Our target is a bacterial cobalamin-binding protein. The site we care about is a patch of helices and loops, where acidic side chains lie alongside threonines and a few hydrophobic residues.

Here is the target: MGKLSESLTTLDKDGVLRVVKADLDAGRNPLDLIEDAREGLQKVGEEFEKGNLFLMELMRAAQIFKSAAALITPRIKEGGRIDKVKGKVLIGTVSGDVHDLGKGIVASLLECEGFEVVDLGVDVPEKAFVAKVKEHNPQVVGMSGLLTTSIPVMGRTVQALADAGLRGQVKIIAGGGIVGEVDASRIGADFTTSNANEGVRMINAWTRKKG

And here is our starting binder, a nanobody: DVQLVESGGGLVQAGGSLRVSCAASGRTSIINSMGWFRQAPGKEREFVAAIRRGGGRTYYADSVKGRFTISRDSAKNTVYLQMNSLKPEDTAVYYCAALRSVLVKRIFKAESYDYWGQGTQVTVSS

Backbone model:
């Protein structure tokens, strides 16, 4: 595990932010830095799922990750913007899950690539995904989750979109923690990944074909 | 910025009991587990027992299960190791250690611990 990943497993906000600031000042690639932080959060999530942590410790880890990414994300956005919107991506963390900043980093990368991003937040019910897809008519729906319990919720969310007649008009990508390692067919998604860059590359590929 | 002070070591006959203590001071809010390691002459430092903050879950080396009990007084930031049915093989310097990581795998590895006490000698005579 990298230095930032290890630091995050201590649940020490000040320590984590010091590592982030030092690495950014040293010119480290912000995408690599966010992946280190995500790995640390994933390890904490695994301990929680094993019953070794309380929910408050998981929530603290997630808050620390959010604070770290707030320092990292502006460095990603400094990469520029294009003149025209490539497409619209709707993204949210599924019901029962609080994973936020892996999602936020993907959103920032997509904005840098020229996408309009609609971020639904966390703990998003299946019916809210349906309502927002109808409202915004995106090309891509992204689902995020840190916990293994999010896998069946993602499946139900895809089914809710299908039941509403929306499945055929969107590409669906899922990720976050162990979810990115699950076969996409198990969720009913078109792609799964634990890597933000891979996710952005796939979304680019899908929208280039359609555009 | 965390200090650990052990006390309670000494000489005891085989079959006897001894209680060692470890008081933590300084920036103790960053400590997620406290534990005991021991080192006999000519041997590697080995895991003995640990206790997590919060729920108080405990871990023991197989060689001490049923004989040793680790406990915590959260108000005093102090961890105790009650050692019963002591054997000559338990003779060692006992070190208190503090771990910042919440990962369970780190609990068993001496190299993962961030803070160490000076050690206290426990000698078990036959």
């Amino acid at each position: 595990m990298g230095k930032l990943s290890e630091s995050l497993t201590t649940l020490d906000k000040d320590g984590v932010l010091r590592v982030v600031k030092a690495d950014l000042d040293a010119g480290r690639n912000p995408l690599d830095l966010i992946e280190d932080a995500r790995e640390g959060l994933q390890k904490v999530g695994e301990e929680f799922e094993k019953g070794n942590l309380f929910l408050m410790e998981l929530m603290r880890a997630a808050q620390i990750f959010k604070s770290a990414a707030a320092l990292i994300t502006p460095r990603i956005k400094e990469g520029g913007r294009i003149d025209k919107v490539k497409g619209k991506v709707l993204i949210g963390t599924v019901s029962g899950d609080v994973h936020d900043l892996g999602k936020g980093i993907v959103a920032s990368l997509l904005e840098c690539e020229g996408f309009e991003v609609v971020d639904l937040g966390v703990d998003v019910p299946e019916k809210a995904f349906v309502a927002k897809v109808k409202e915004h008519n995106p090309q891509v729906v992204g689902m995020s989750g840190l916990l293994t319990t999010s896998i069946p919720v993602m499946g139900r969310t895809v089914q809710a979109l299908a039941d509403a007649g929306l499945r055929g008009q969107v590409k669906i990508i899922a990720g976050g923690g162990i979810v990115g390692e699950v076969d996409a067919s198990r969720i009913g998604a078109d792609f799964t990944t634990s890597n933000a860059n891979e996710g952005v590359r796939m979304i680019n590929a899908w929208t280039r074909k359609k555009g | 910025d965390v200090q650990l002070v052990e006390s309670g070591g000494g000489l005891v006959q085989a079959g006897g009991s001894l209680r060692v203590s470890c008081a933590a001071s300084g920036r103790t809010s960053i400590i997620n587990s406290m534990g005991w390691f021991r080192q006999a002459p000519g041997k590697e430092r080995e895991f003995v027992a640990a206790i997590r903050r919060g729920g108080g879950r405990t871990y023991y080396a197989d060689s001490v299960k049923g004989r040793f009990t680790i406990s915590r007084d959260s108000a005093k930031n102090t961890v105790y190791l009650q050692m019963n049915s002591l054997k000559p093989e338990d003779t060692a310097v006992y070190y208190c250690a503090a771990l910042r990581s919440v990962l369970v795998k780190r609990i068993f590895k001496a190299e993962s611990y961030d803070y160490w006490g000076q050690g206290t000698q426990v000698t078990v005579s036959s």

Every structure and outcome here is computed rather than measured, with binding judged from the predicted interface. Residues are numbered sequentially along each chain, without an antibody scheme.

At the start, the binder's CDR3 loop makes most of the contacts, touching the target from Met1 to Asp12 and from Lys43 to Leu53. CDR1 meets the target's Thr10 and Asp12, and CDR2 sits near its Asn52 and Phe54. Each new design is built on the best so far, which we call the working design.

With L103D in place, the binder is predicted to fall far below the starting design. Leu103 in CDR3 nestles against the target's Met1, Thr9, Lys43 and Glu47, and with aspartate no reliable complex emerges. Probably we lose hydrophobic packing while pushing a negative charge toward Glu47.

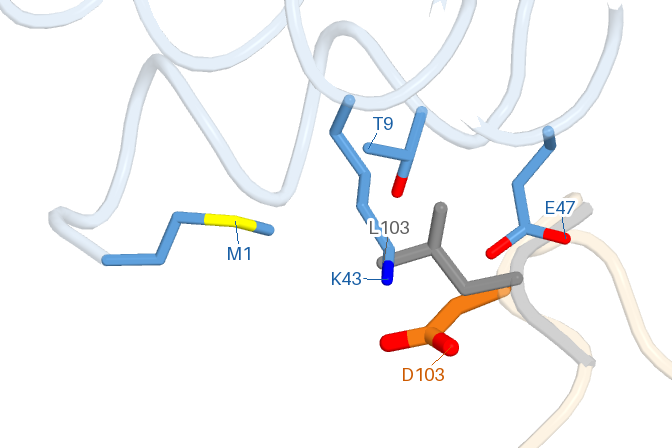
L103D beside target Met1, Thr9, Lys43 and Glu47, with the old side chain gray, the new one orange and target residues blue. Throughout, dashed lines are the polar contacts of just the one model drawn; the text follows the consensus of the predictions, so the two can differ.

Next we make R27F+R100W+S101F, and the predicted outcome is a steep decline. Both binder arginines form salt bridges with the target's Asp12, and Ser101 hydrogen-bonds to its Thr9. With aromatic rings replacing all three, the binder has no convincing placement, though we cannot blame any one swap.

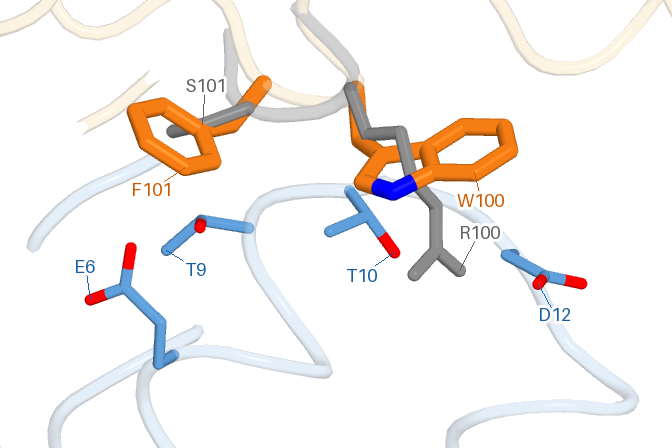
S101F and R100W laid onto the earlier pose, near target Thr9, Thr10 and Asp12.

Basically, G54K+S101R+V102P pushes predicted binding sharply downward. The binder's Val102 makes a backbone-to-backbone hydrogen bond with target Thr9 and rests against target Leu11 and Leu53. Proline has no amide hydrogen and restricts the backbone, which could spoil that arrangement, but the new complex is too uncertain to separate the swaps.

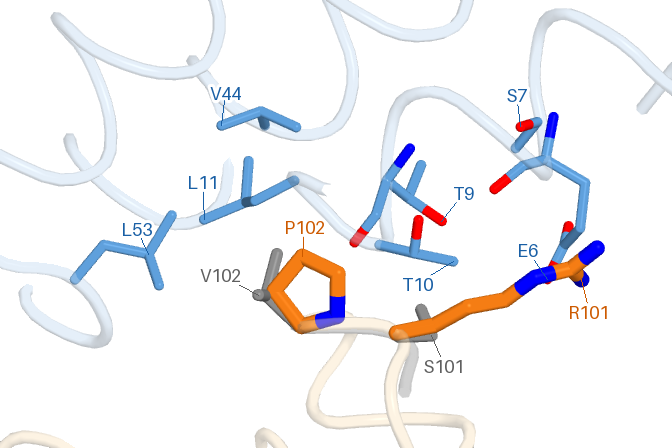
V102P and S101R laid onto the earlier pose, near target Thr9, Leu11 and Leu53.

Under R100Y, expected affinity goes down a long way. The binder's Arg100 lies against target Thr10 and pairs with Asp12, whereas the tyrosine version finds no dependable position. Perhaps a broad, rigid ring fits poorly where a flexible chain is comfortable.

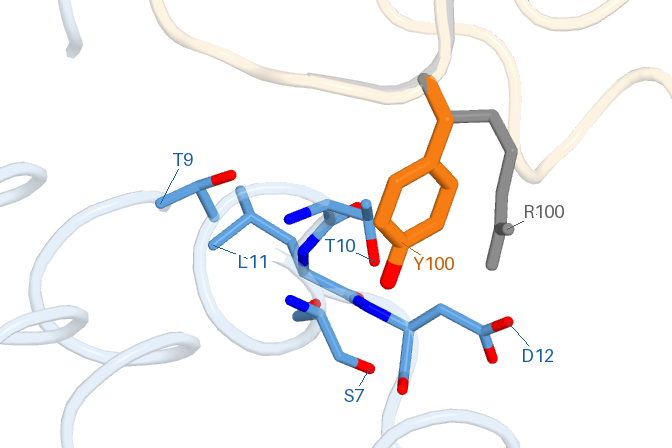
R100Y laid onto the earlier pose, near target Thr10 and Asp12.

With G54Y+V102L+R106K in place, the binder roughly matches the working design in predicted binding. Its Tyr54 leans on target Glu57, Leu102 keeps the backbone bond and also reaches target Val44, and Lys106 preserves the salt bridge to target Glu6. Meanwhile its Leu103 loses touch with target Met1. Gains and losses may cancel, and we keep the starting design.

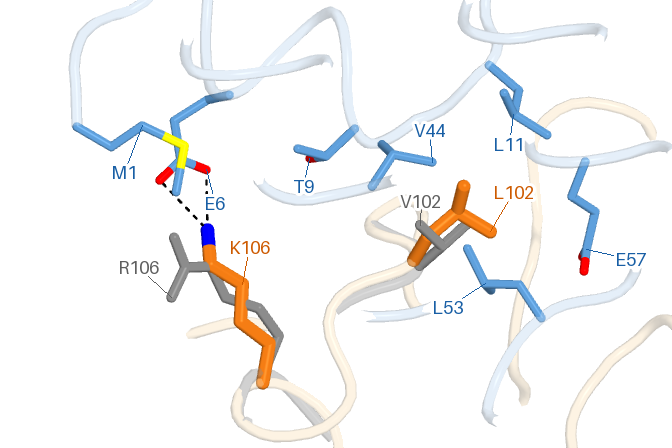
V102L and R106K with target Glu6, Thr9, Leu11, Val44 and Leu53.

Now we make S101T, and the computed outcome is an improvement. Threonine keeps serine's hydrogen bond to target Thr9. The only new neighbor, target Arg18 near the binder's Arg27, is a like charge, so the contacts don't explain the gain. Threonine's branch may steady CDR3. This becomes the working design.

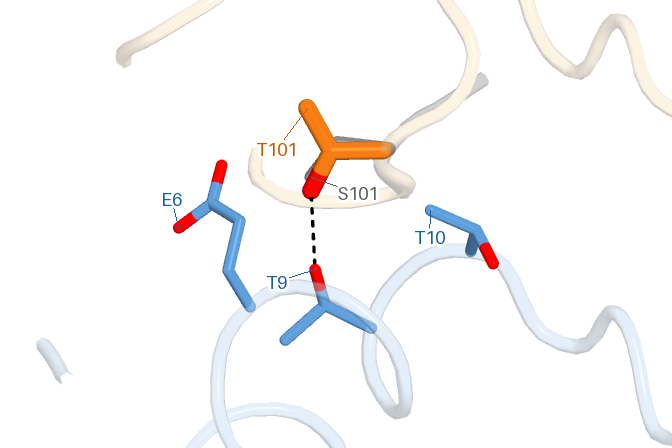
S101T with target Glu6, Thr9 and Thr10.

R52K+R57Q+R106F pushes modelled binding downward. In CDR2, Lys52 gains a hydrogen bond to the backbone of target Asn52, but Gln57 loses arginine's hydrogen bond to that residue. In CDR3, Phe106 gives up the salt bridge to target Glu6. The losses seem to outweigh the gain.

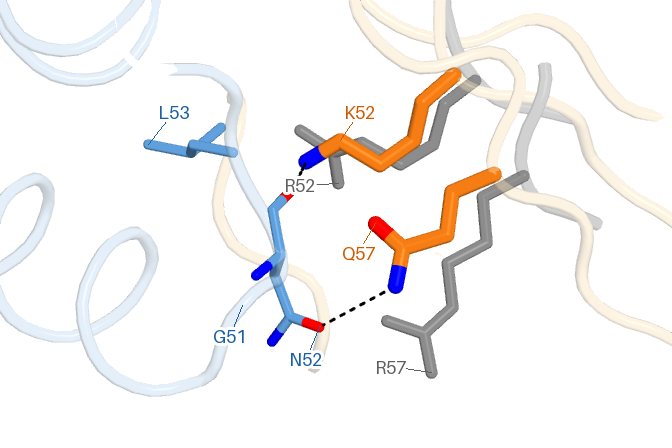
R52K and R57Q with target Gly51, Asn52 and Leu53.

Under R52I+Y59D+R106I, predicted affinity drops steeply. The binder's Arg52 and Tyr59 only graze the target around Asn52, while its Arg106 pairs with Glu6, which isoleucine cannot do. That loss may contribute, but we have no trustworthy complex to inspect.

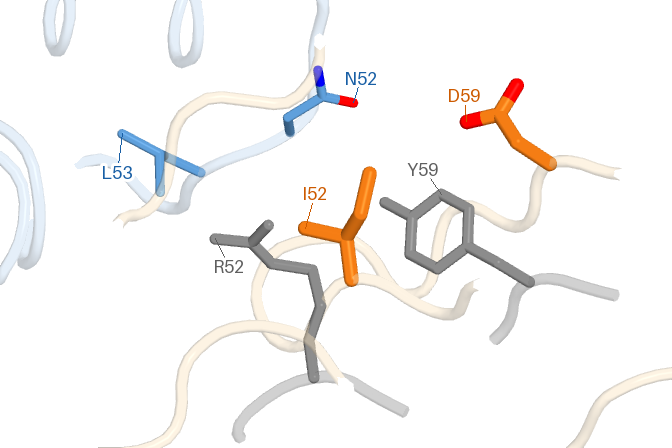
R52I and Y59D with target Asn52 and Leu53.

With G55L+V102T+R106F in place, the binder is expected to underperform the working design badly. Thr102 would bring a hydroxyl to the target's hydrophobic Leu11 and Leu53, and Phe106 cannot form a salt bridge with its Glu6. Either could hurt, though the binder's placement is too doubtful to tell.

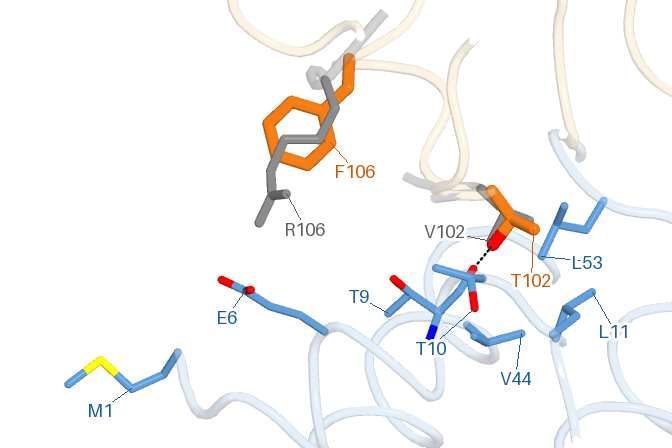
V102T and R106F with target Glu6, Thr9, Leu11 and Leu53.

We then make G54P+K105E+D114N, and the predicted outcome is an improvement. The binder's Gly54 only brushes target Phe54, while proline packs against it, a natural pairing of nonpolar rings. Binder positions 105 and 114 have no lasting target contact before or after. Proline is the visible explanation, but it isn't tested alone. All three swaps join the working design.

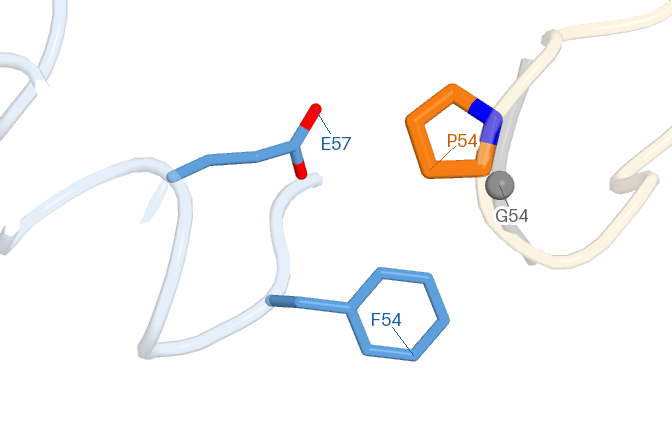
G54P with target Phe54 and Glu57.

Basically, R100T+T101S+V104I moves computed binding downward. Thr100 still touches target Thr10 but loses the salt bridge to Asp12. Ile104 keeps valine's packing against target Glu47 and Asn52, with a backbone hydrogen bond to Glu47. Ser101 undoes our earlier helpful swap, which may account for part of the decline.

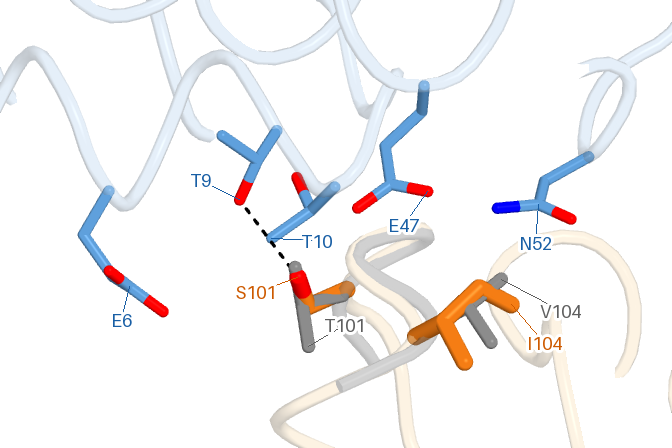
V104I and T101S with target Thr9, Glu47 and Asn52.

Under N32S, expected affinity holds about steady. Asn32 in CDR1 hydrogen-bonds to the backbone of target Thr10, and serine makes no consistent contact, so that bond appears dispensable. The working design keeps asparagine.

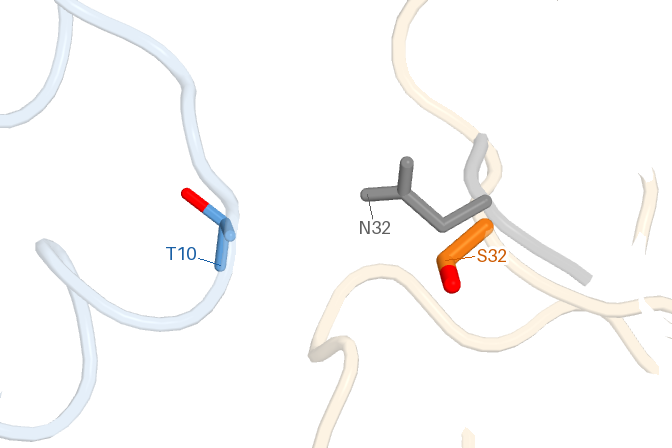
N32S with target Thr10.

With N32D+R57N+V104P in place, the binder is predicted to trail the working design by a wide margin. Its Asp32 loses the bond to target Thr10 and sits near target Glu57, while its Glu105 comes close to target Glu47, both potentially repulsive pairings. Asn57 loses arginine's hydrogen bonds to target Gly51 and Asn52. Pro104 retains valine's packing, but neighboring Leu103 slips off Glu47.

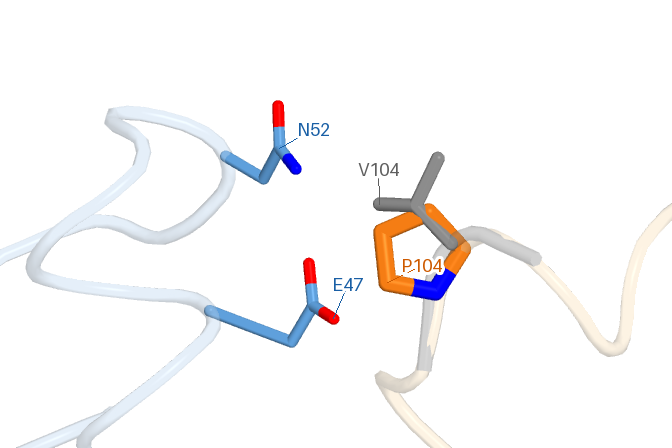
V104P with target Glu47 and Asn52.

Next comes R57K+V104G+E105Q, and the modelled outcome is a decline. Lys57 holds on to target Asn52 but lets go of Gly51. Gly104 makes a backbone hydrogen bond to target Glu47, yet has no side chain to pack there or against Asn52, which may be costly. Gln105, like glutamate, makes no stable contact.

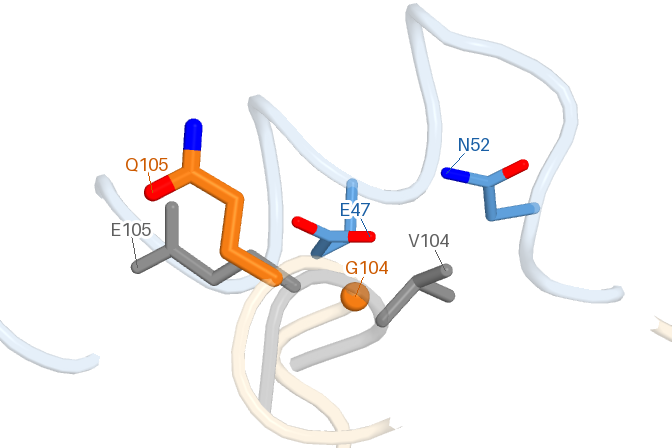
V104G and E105Q with target Glu47 and Asn52.

R27P+G55F+R106N pushes predicted binding far downward. Pro27 removes a like charge near target Arg18, and Phe55 settles against target Phe54, both attractive on paper. But Asn106 loses the salt bridge to target Glu6, and the binder's Arg52 loses a hydrogen bond it now makes to the backbone of target Asn52. Those losses may dominate.

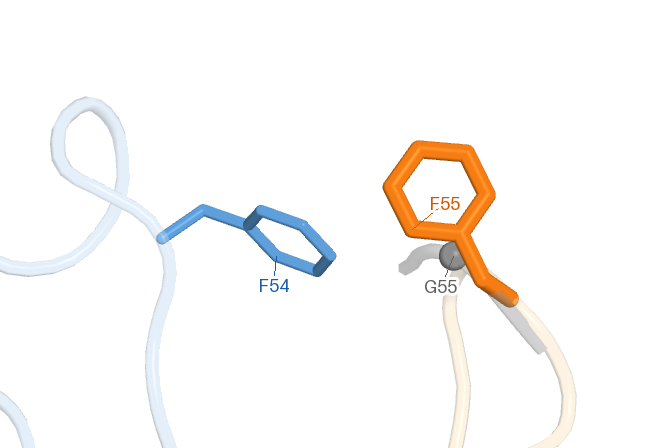
G55F with target Phe54.

Under I30N+G55I+V102N, computed affinity falls sharply. The binder's Ile30 and Gly55 only skim the target, whereas Val102 sits against its Leu11 and Leu53. A polar amide there is my main suspect, although the swaps come together and yield no reliable structure.

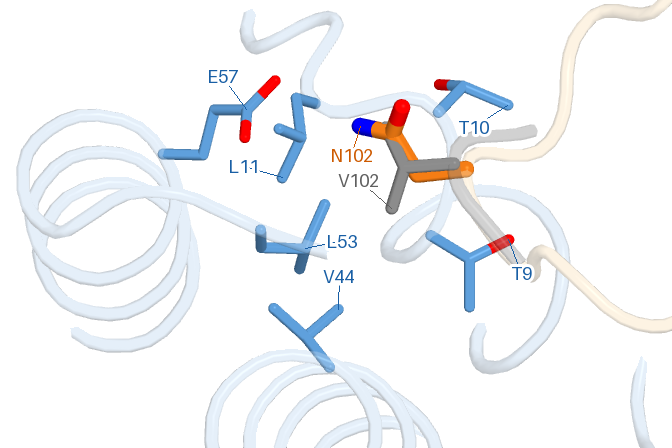
V102N with target Thr9, Leu11, Val44 and Leu53.

With R100Q in place, the binder is predicted to be about level with the working design. Glutamine still lies against target Thr10 but has no salt bridge to Asp12. Recalling tyrosine, we can infer that a flexible fit matters more here than charge. Arginine stays.

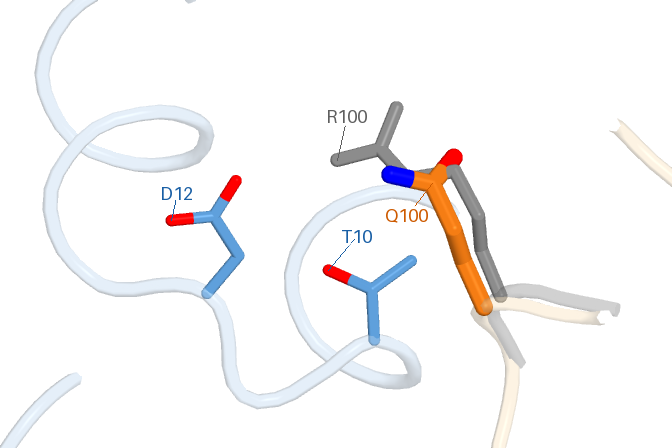
R100Q with target Thr10 and Asp12.

We make the swap I30V, and the predicted outcome is essentially no change. In CDR1, either side chain only grazes target Asp12, so trimming a carbon probably matters little. We keep isoleucine.

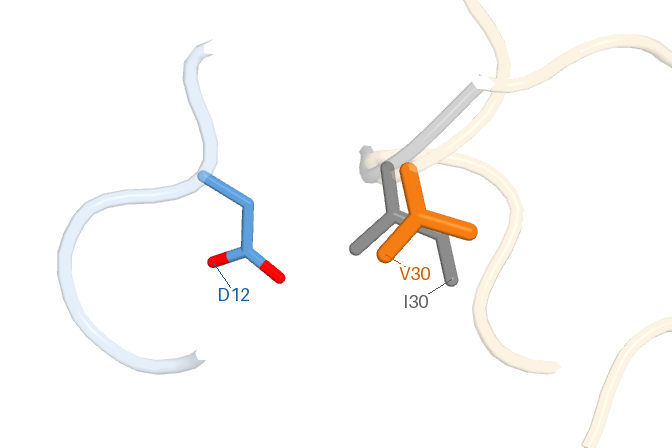
I30V with target Asp12.

Our best design, then, carries S101T+G54P+K105E+D114N. It is predicted to bind far better than the start, with a confidently modelled interface.

Here is its sequence: DVQLVESGGGLVQAGGSLRVSCAASGRTSIINSMGWFRQAPGKEREFVAAIRRPGGRTYYADSVKGRFTISRDSAKNTVYLQMNSLKPEDTAVYYCAALRTVLVERIFKAESYNYWGQGTQVTVSS

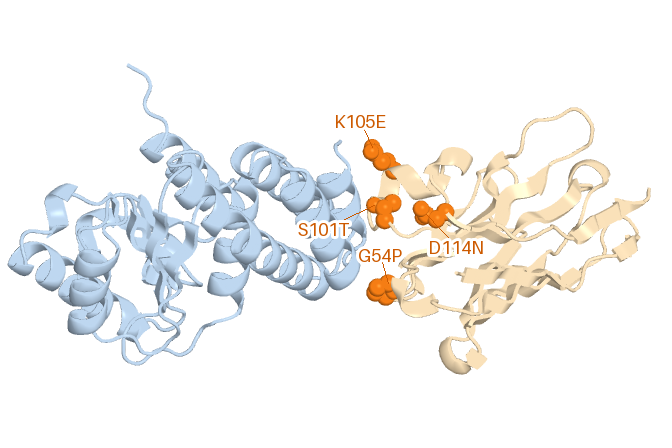
The whole final complex, with the target pale blue, the binder pale orange and the changed side chains as orange spheres.

So what does this target want? The predictions favor an interface built around the binder's CDR3. They favor flexible arginine or glutamine at 100, threonine at 101 bonding to target Thr9, and valine or leucine at 102 against the target's leucines. Further along, they prefer leucine to aspartate at 103, and seem to want a nonpolar side chain at 104 and arginine or lysine at 106 for target Glu6.

In CDR2, on the evidence of combined swaps, they favor proline at 54 against target Phe54, and arginine at 57 bonding to target Gly51 and Asn52. Binder positions 30 and 32 tolerate conservative swaps. The predictions argue most directly against an aromatic ring at 100 and an acid at 103, and more tentatively against polar residues or proline at 102, an acid at 32, and losing the positive charge at 106.